The target is the bacterial ribonuclease VapC, with this sequence: MIVADTSVAVAGFARWHEWHAAARVALREGARLVAHSALETYSVLTRLPPPNRVSGVAVRDYLERSFSDSYLTLRPRDQRLLVPRLVELEVAGGAVYDALIALTAASAGASLLTCDRRARETYQRCGVDAHLLGR

The starting binder is a nanobody, numbered sequentially along its chain: QVQLVESGGGLVQPGGSLRLSCAASGITSDGYSAGWYRQAPGKQRELVARSIVATLTRYADSVKGRFTISRDNDKSTVYLQMNSLKPEDTAVYYCNIRPLIPGSDELEDSWGQGTQVTVSS

This is the structural model for those sequences.
Amino acid sequence: MIVADTSVAVAGFARWHEWHAAARVALREGARLVAHSALETYSVLTRLPPPNRVSGVAVRDYLERSFSDSYLTLRPRDQRLLVPRLVELEVAGGAVYDALIALTAASAGASLLTCDRRARETYQRCGVDAHLLGR
Amino acid sequence: QVQLVESGGGLVQPGGSLRLSCAASGITSDGYSAGWYRQAPGKQRELVARSIVATLTRYADSVKGRFTISRDNDKSTVYLQMNSLKPEDTAVYYCNIRPLIPGSDELEDSWGQGTQVTVSS
């Protein structure tokens, strides 16, 4: 199972993105999303500065066409234990959302694709099989 | 138009090694999925190994630990290192490359003509 993070989902929409072609390949090979990444993709694309701002309808349509399977979520017990787990992993601040994505993908036995080099340390701490698109 | 040139097949004894190469030309994007498939006589074509994107790979269970897929994006070339070869690995091996069609959301499937691998004493 392949999971794309928010950076890959954004790249798969944005035709001008340097990793657009690789992101499209990942989506066509059946990459799935964590539910939080779907929400983040919507947030990122709808708050871009004009003229690049995307309508909510356009993002909805993109997500529905690109990700036909249900979104991945943590099991309720794992979600309740998320904060204790973050303390153990020494993950804090804005990195907690990367950890949520990574732990959700890992619990599904998935490989995680990312364009975001800054997230790699958090993904490694979470023990997910993470792969960087591009060079 | 993508053109594929496969090489490296041949006759080898059990326990031997071969390295298959698939050189692609005409790729106009930096992103592509690539893989090796094989077809033995009287059998359907099956996945051997796939390099999906970046370092993400998939292997058939029958070749895990013995075969390694790799690629050189600068040369648009995909390799299959086959070690500890067995008679059941005898097949025609096909390269597949799936680049993004320029200006499209679709991938284009391109197949090589195949290279024979024969493992026999």

All structures and outcomes here are model predictions, untested by experiment.

## Round 1: positions 32 and 52

The binder's Y changes to F at position 32 in CDR1, and I to H at position 52 in CDR2. According to the prediction, this variant binds far worse than the parent sequence, here the starting nanobody. No reliable complex emerges. Y32 only grazes target V25, whereas I52 rests against target I2 and E29, so polar histidine may be the more disruptive mutation.

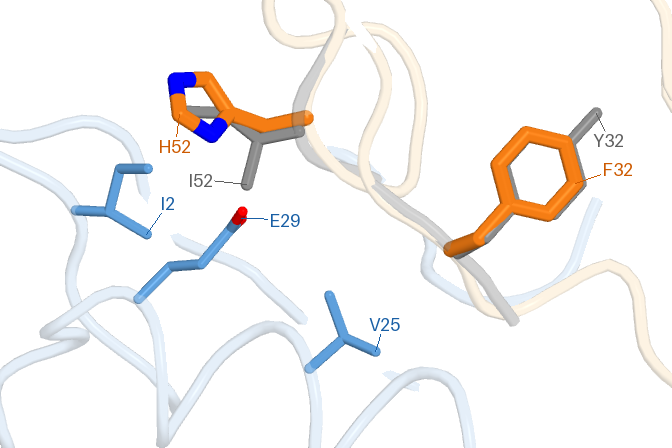
I52H and Y32F near target I2, V25 and E29, with old side chains gray, new ones orange and target residues blue. In every panel, a dashed line is a polar contact in that particular model; only those that persist from model to model count as bonds in the text.

## Round 2: position 33

Per the model, S to A at position 33 in CDR1 probably leaves recognition intact, and the parent sequence stays. Alanine still touches target E29 but cannot form serine's hydrogen bond to it. Binder T55 also loses a backbone hydrogen bond to target H131. Neither bond appears essential.

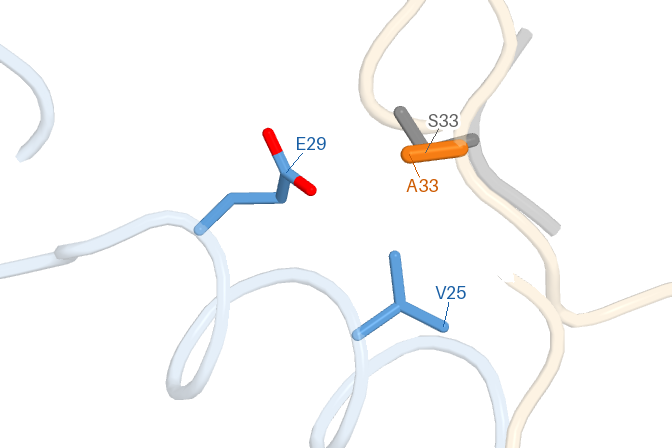
S33A with target V25 and E29.

## Round 3: positions 53 and 106

V to M at position 53 in CDR2 accompanies E to W at position 106 in CDR3. The computed result is a large loss relative to the parent sequence, with no dependable binding geometry. Methionine may crowd target L113 and L133, which valine contacts, while tryptophan cannot keep the salt bridge to target R28. Either could be responsible.

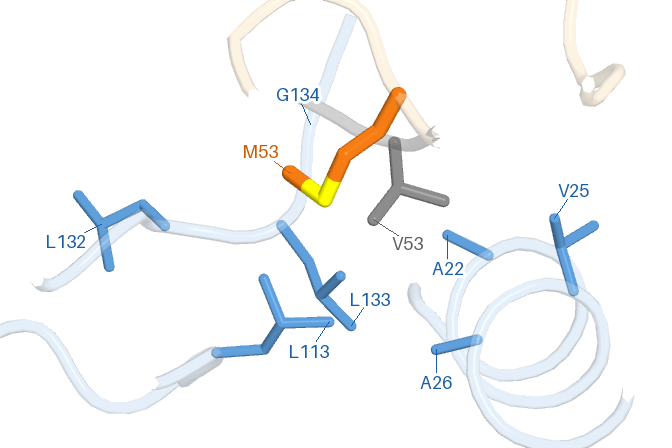
V53M with target residues including L113 and L133.

## Round 4: positions 50 and 100

With R to P at position 50 in CDR2 and L to F at position 100 in CDR3, the binder is expected to bind much less tightly. Its placement becomes uncertain. Proline removes a salt bridge to target E29 and may distort the backbone, while phenylalanine adds bulk where leucine meets target A21 and R24.

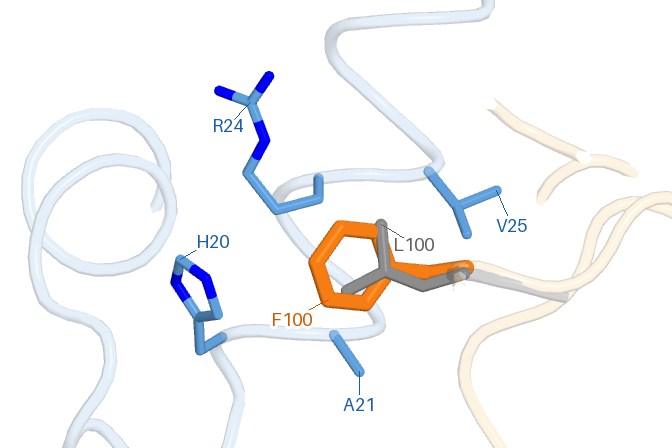
L100F with target H20, A21, R24 and V25.

## Round 5: positions 33 and 105

The mutations are S to N at position 33 and D to Q at position 105 in CDR3. According to the prediction, the variant binds far worse than the parent sequence, and no convincing complex forms. Asparagine may be too large beside target E29, and neutral glutamine gives up aspartate's salt bridges to target R15 and R24.

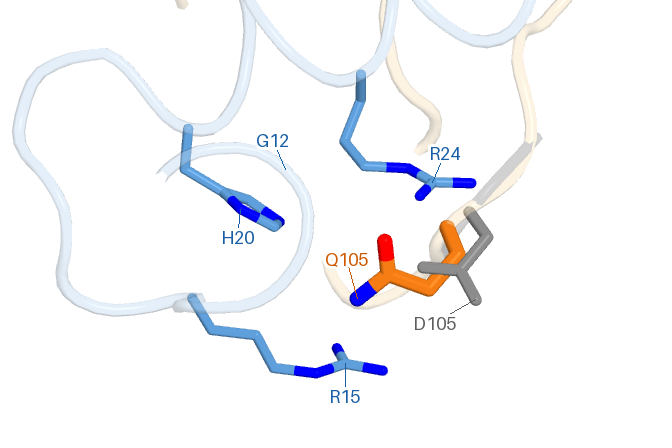
D105Q with target G12, R15, H20 and R24.

## Round 6: position 54

Per the model, A to F at position 54 in CDR2 probably leaves recognition unchanged, so the parent sequence remains. Alanine has no stable contact, whereas the ring reaches target L133, G134 and R135. These residues end the chain and may be too mobile to reward extra packing.

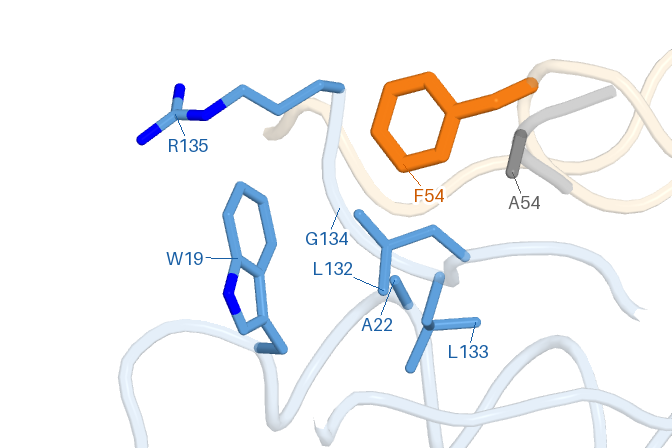
A54F with target residues including L133, G134 and R135.

## Round 7: positions 31 and 50

G to A at position 31 in CDR1 joins R to K at position 50. The computed result is a gain, and this variant becomes the parent sequence. Glycine only brushes the target helix, but alanine settles against A21 there, and binder V53 gains contact with target A22. Lysine preserves the salt bridge to target E29. The added methyl group is a plausible cause, although it is not tested alone.

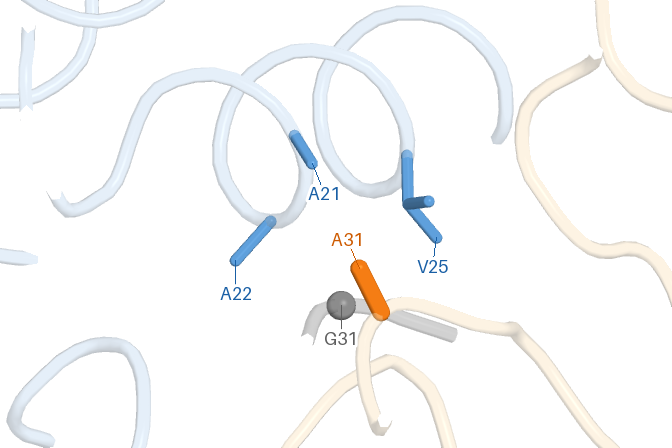
G31A with target A21, A22 and V25.

## Round 8: position 98

With R to Q at position 98 in CDR3, the binder is expected to bind less tightly, and the mutation is dropped. Arginine forms a salt bridge with target E29, which glutamine scarcely reaches. New hydrogen bonds from binder D105 to target H20 and R24 apparently cannot compensate, suggesting that the charge pair matters.

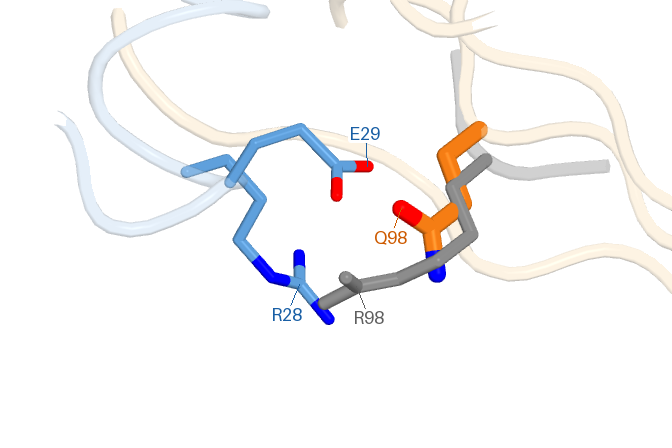
R98Q with target R28 and E29.

## Round 9: position 54

According to the prediction, A to V at position 54 binds no differently from the parent sequence, which is retained. Neither residue holds a lasting contact, and neighboring V53 slips away from target A22 and V25 without evident cost. As with phenylalanine, added bulk here seems to offer little.

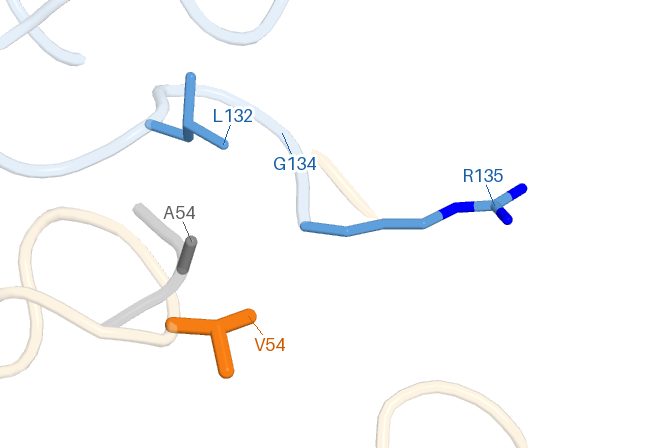
A54V with target L132, G134 and R135.

## Round 10: positions 50 and 99

Per the model, K to R at position 50 with P to T at position 99 in CDR3 probably enhances recognition, and both are carried forward. The restored arginine adds packing to its salt bridge with target E29. Threonine lightly touches target V25, where proline had no stable contact.

Binder R98 now lies against target R28 despite their like charges, and D105 gains a backbone hydrogen bond to target R24, while V53 loses contacts. Removing proline may let CDR3 settle differently, but the two contributions cannot be separated.

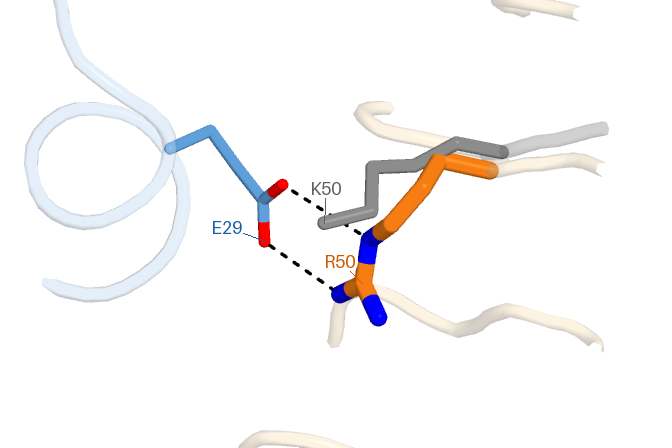
K50R with target E29.

## Round 11: position 100

For L to G at position 100, the computed result is parity with the parent sequence, which keeps leucine. Contact with target A21 and R24 largely disappears, while binder S104 gains a backbone hydrogen bond to target H20 and V53 regains target L133. Such adjustments may offset the missing side chain.

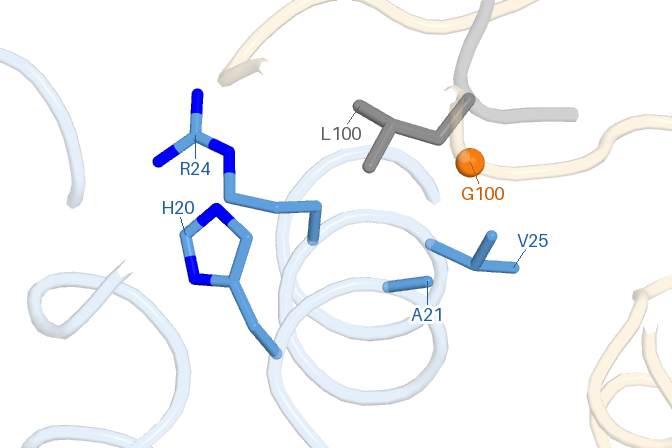
L100G with target H20, A21, R24 and V25.

## Round 12: positions 30 and 98

With D to I at position 30 in CDR1 and R to Q at position 98, the binder is expected to bind much less tightly, and neither mutation is kept. The salt bridges from D30 to target R135 and from R98 to target E29 both vanish. The loss exceeds that in round 8, hinting that D30 contributes, though the parent sequence differs.

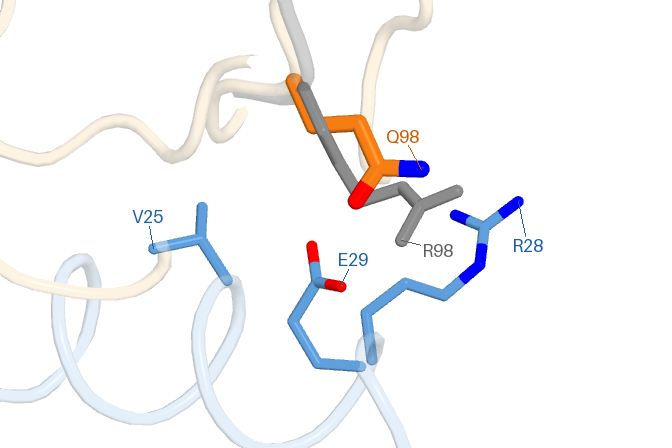
R98Q with target V25, R28 and E29.

## Round 13: positions 32 and 105

According to the prediction, Y to F at position 32 with D to N at position 105 binds about as well as the parent sequence, which stays. Either ring only skims target V25. Asparagine trades the salt bridge to target R15 for packing against it and hydrogen bonds to target H20 and R24. Tolerance of F32 points toward H52 as the problem in round 1.

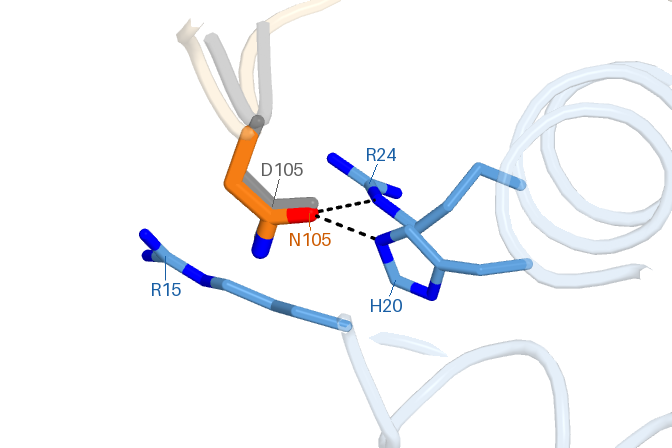
D105N with target R15, H20 and R24.

## Round 14: position 31

Per the model, A to L at position 31 probably impairs recognition, so alanine stays. Alanine fits against target A21 and A22, whereas leucine leaves A21 and reaches target W19. The larger side chain may prevent a close fit to the helix.

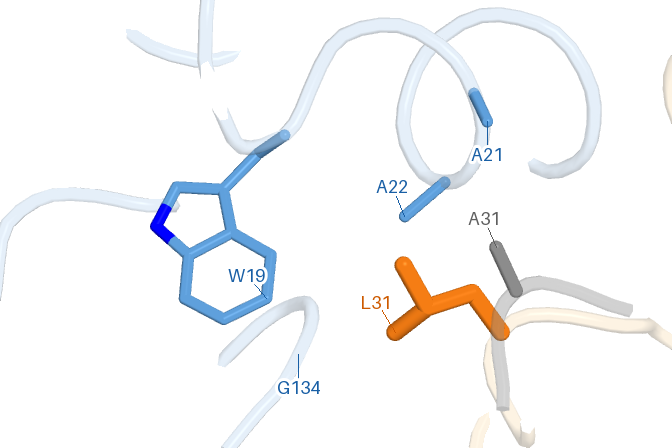
A31L with target W19, A21, A22 and G134.

## Round 15: position 105

For D to A at position 105, the computed result is again parity, and the parent sequence is unchanged. The salt bridge to target R15 disappears, but the backbone hydrogen bond to target R24 survives. The charge thus seems dispensable in this background, which casts some suspicion on N33 in round 5.

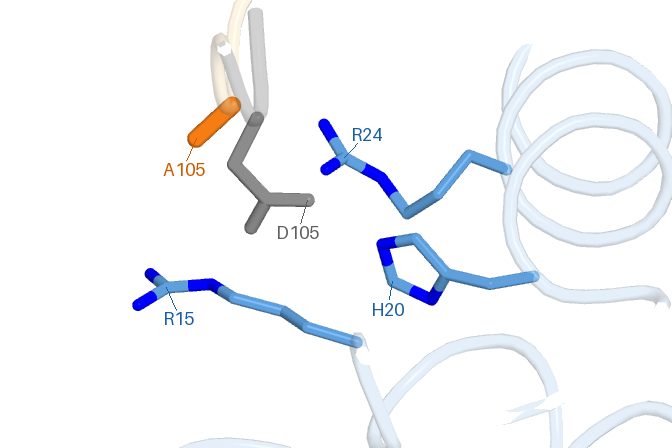
D105A with target R15, H20 and R24.

## Round 16: position 107

With L to V at position 107 in CDR3, the binder is expected to bind more tightly, and the variant becomes the parent sequence. Valine keeps leucine's contacts with target R24, V25 and R28, and binder D109 gains a salt bridge to target R28. The shorter side chain may make room for that pairing.

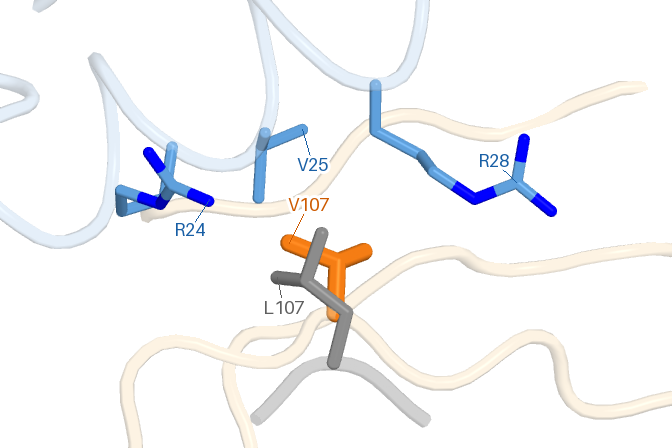
L107V with target R24, V25 and R28.

## Round 17: positions 32 and 53

The mutations are Y to E at position 32 and V to Y at position 53. According to the prediction, the variant binds far worse than the parent sequence and is set aside. Tyrosine keeps valine's contact with target L133, adds A22 and V25, and hydrogen-bonds to the A22 backbone, yet binder I52 loses target I2. The ring may displace CDR2, or glutamate may be poorly suited beside nonpolar target V25.

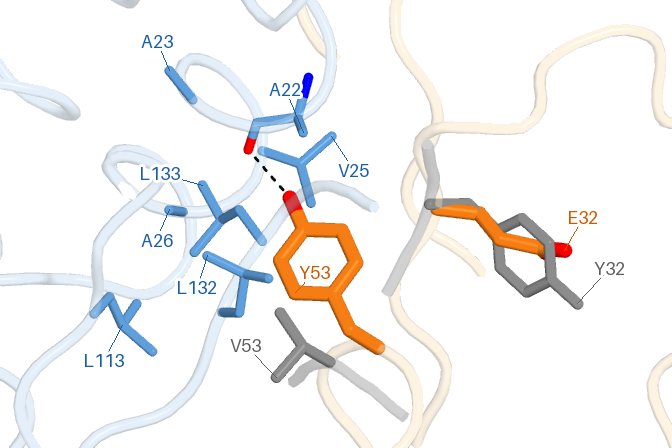
V53Y and Y32E with target residues including A22, V25 and L133.

## The final design

The best design comes from round 16 and is predicted to bind far better than the start. It carries G to A at position 31, P to T at position 99 and L to V at position 107: QVQLVESGGGLVQPGGSLRLSCAASGITSDAYSAGWYRQAPGKQRELVARSIVATLTRYADSVKGRFTISRDNDKSTVYLQMNSLKPEDTAVYYCNIRTLIPGSDEVEDSWGQGTQVTVSS

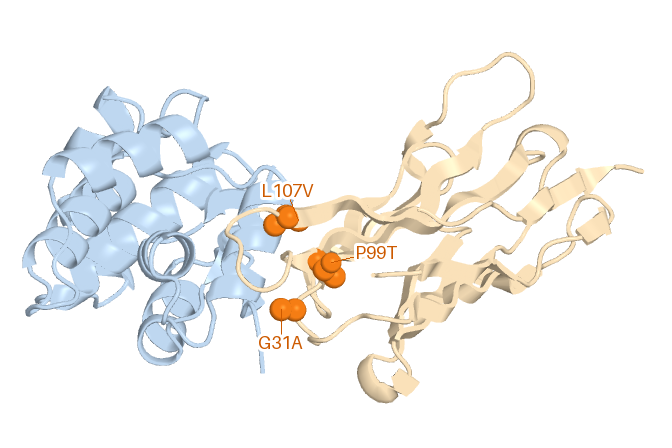
The final complex, with the target pale blue, the binder pale orange and side chains that differ from the start as orange spheres.

The predictions favor a binder that surrounds target E29 with positive charge from R50 and R98, with a small residue at position 33. Along the same target helix, they favor compact nonpolar side chains: A31 against A21 and A22, and V107 against R24, V25 and R28. Acidic D109 pairs with target R28, and acidic D30 may be worth keeping for target R135. In CDR2, I52, V53 and L56 cover target I2, L133, S111 and H131, while T55 hydrogen-bonds to H131. Binder positions 54, 100 and 105 tolerate some substitutions without predicted gain.

The predictions disfavor neutralizing R98 or enlarging A31 to leucine. Histidine at 52, larger residues at 33 or 53, and proline at 50 also warrant caution, although each appears only alongside another mutation.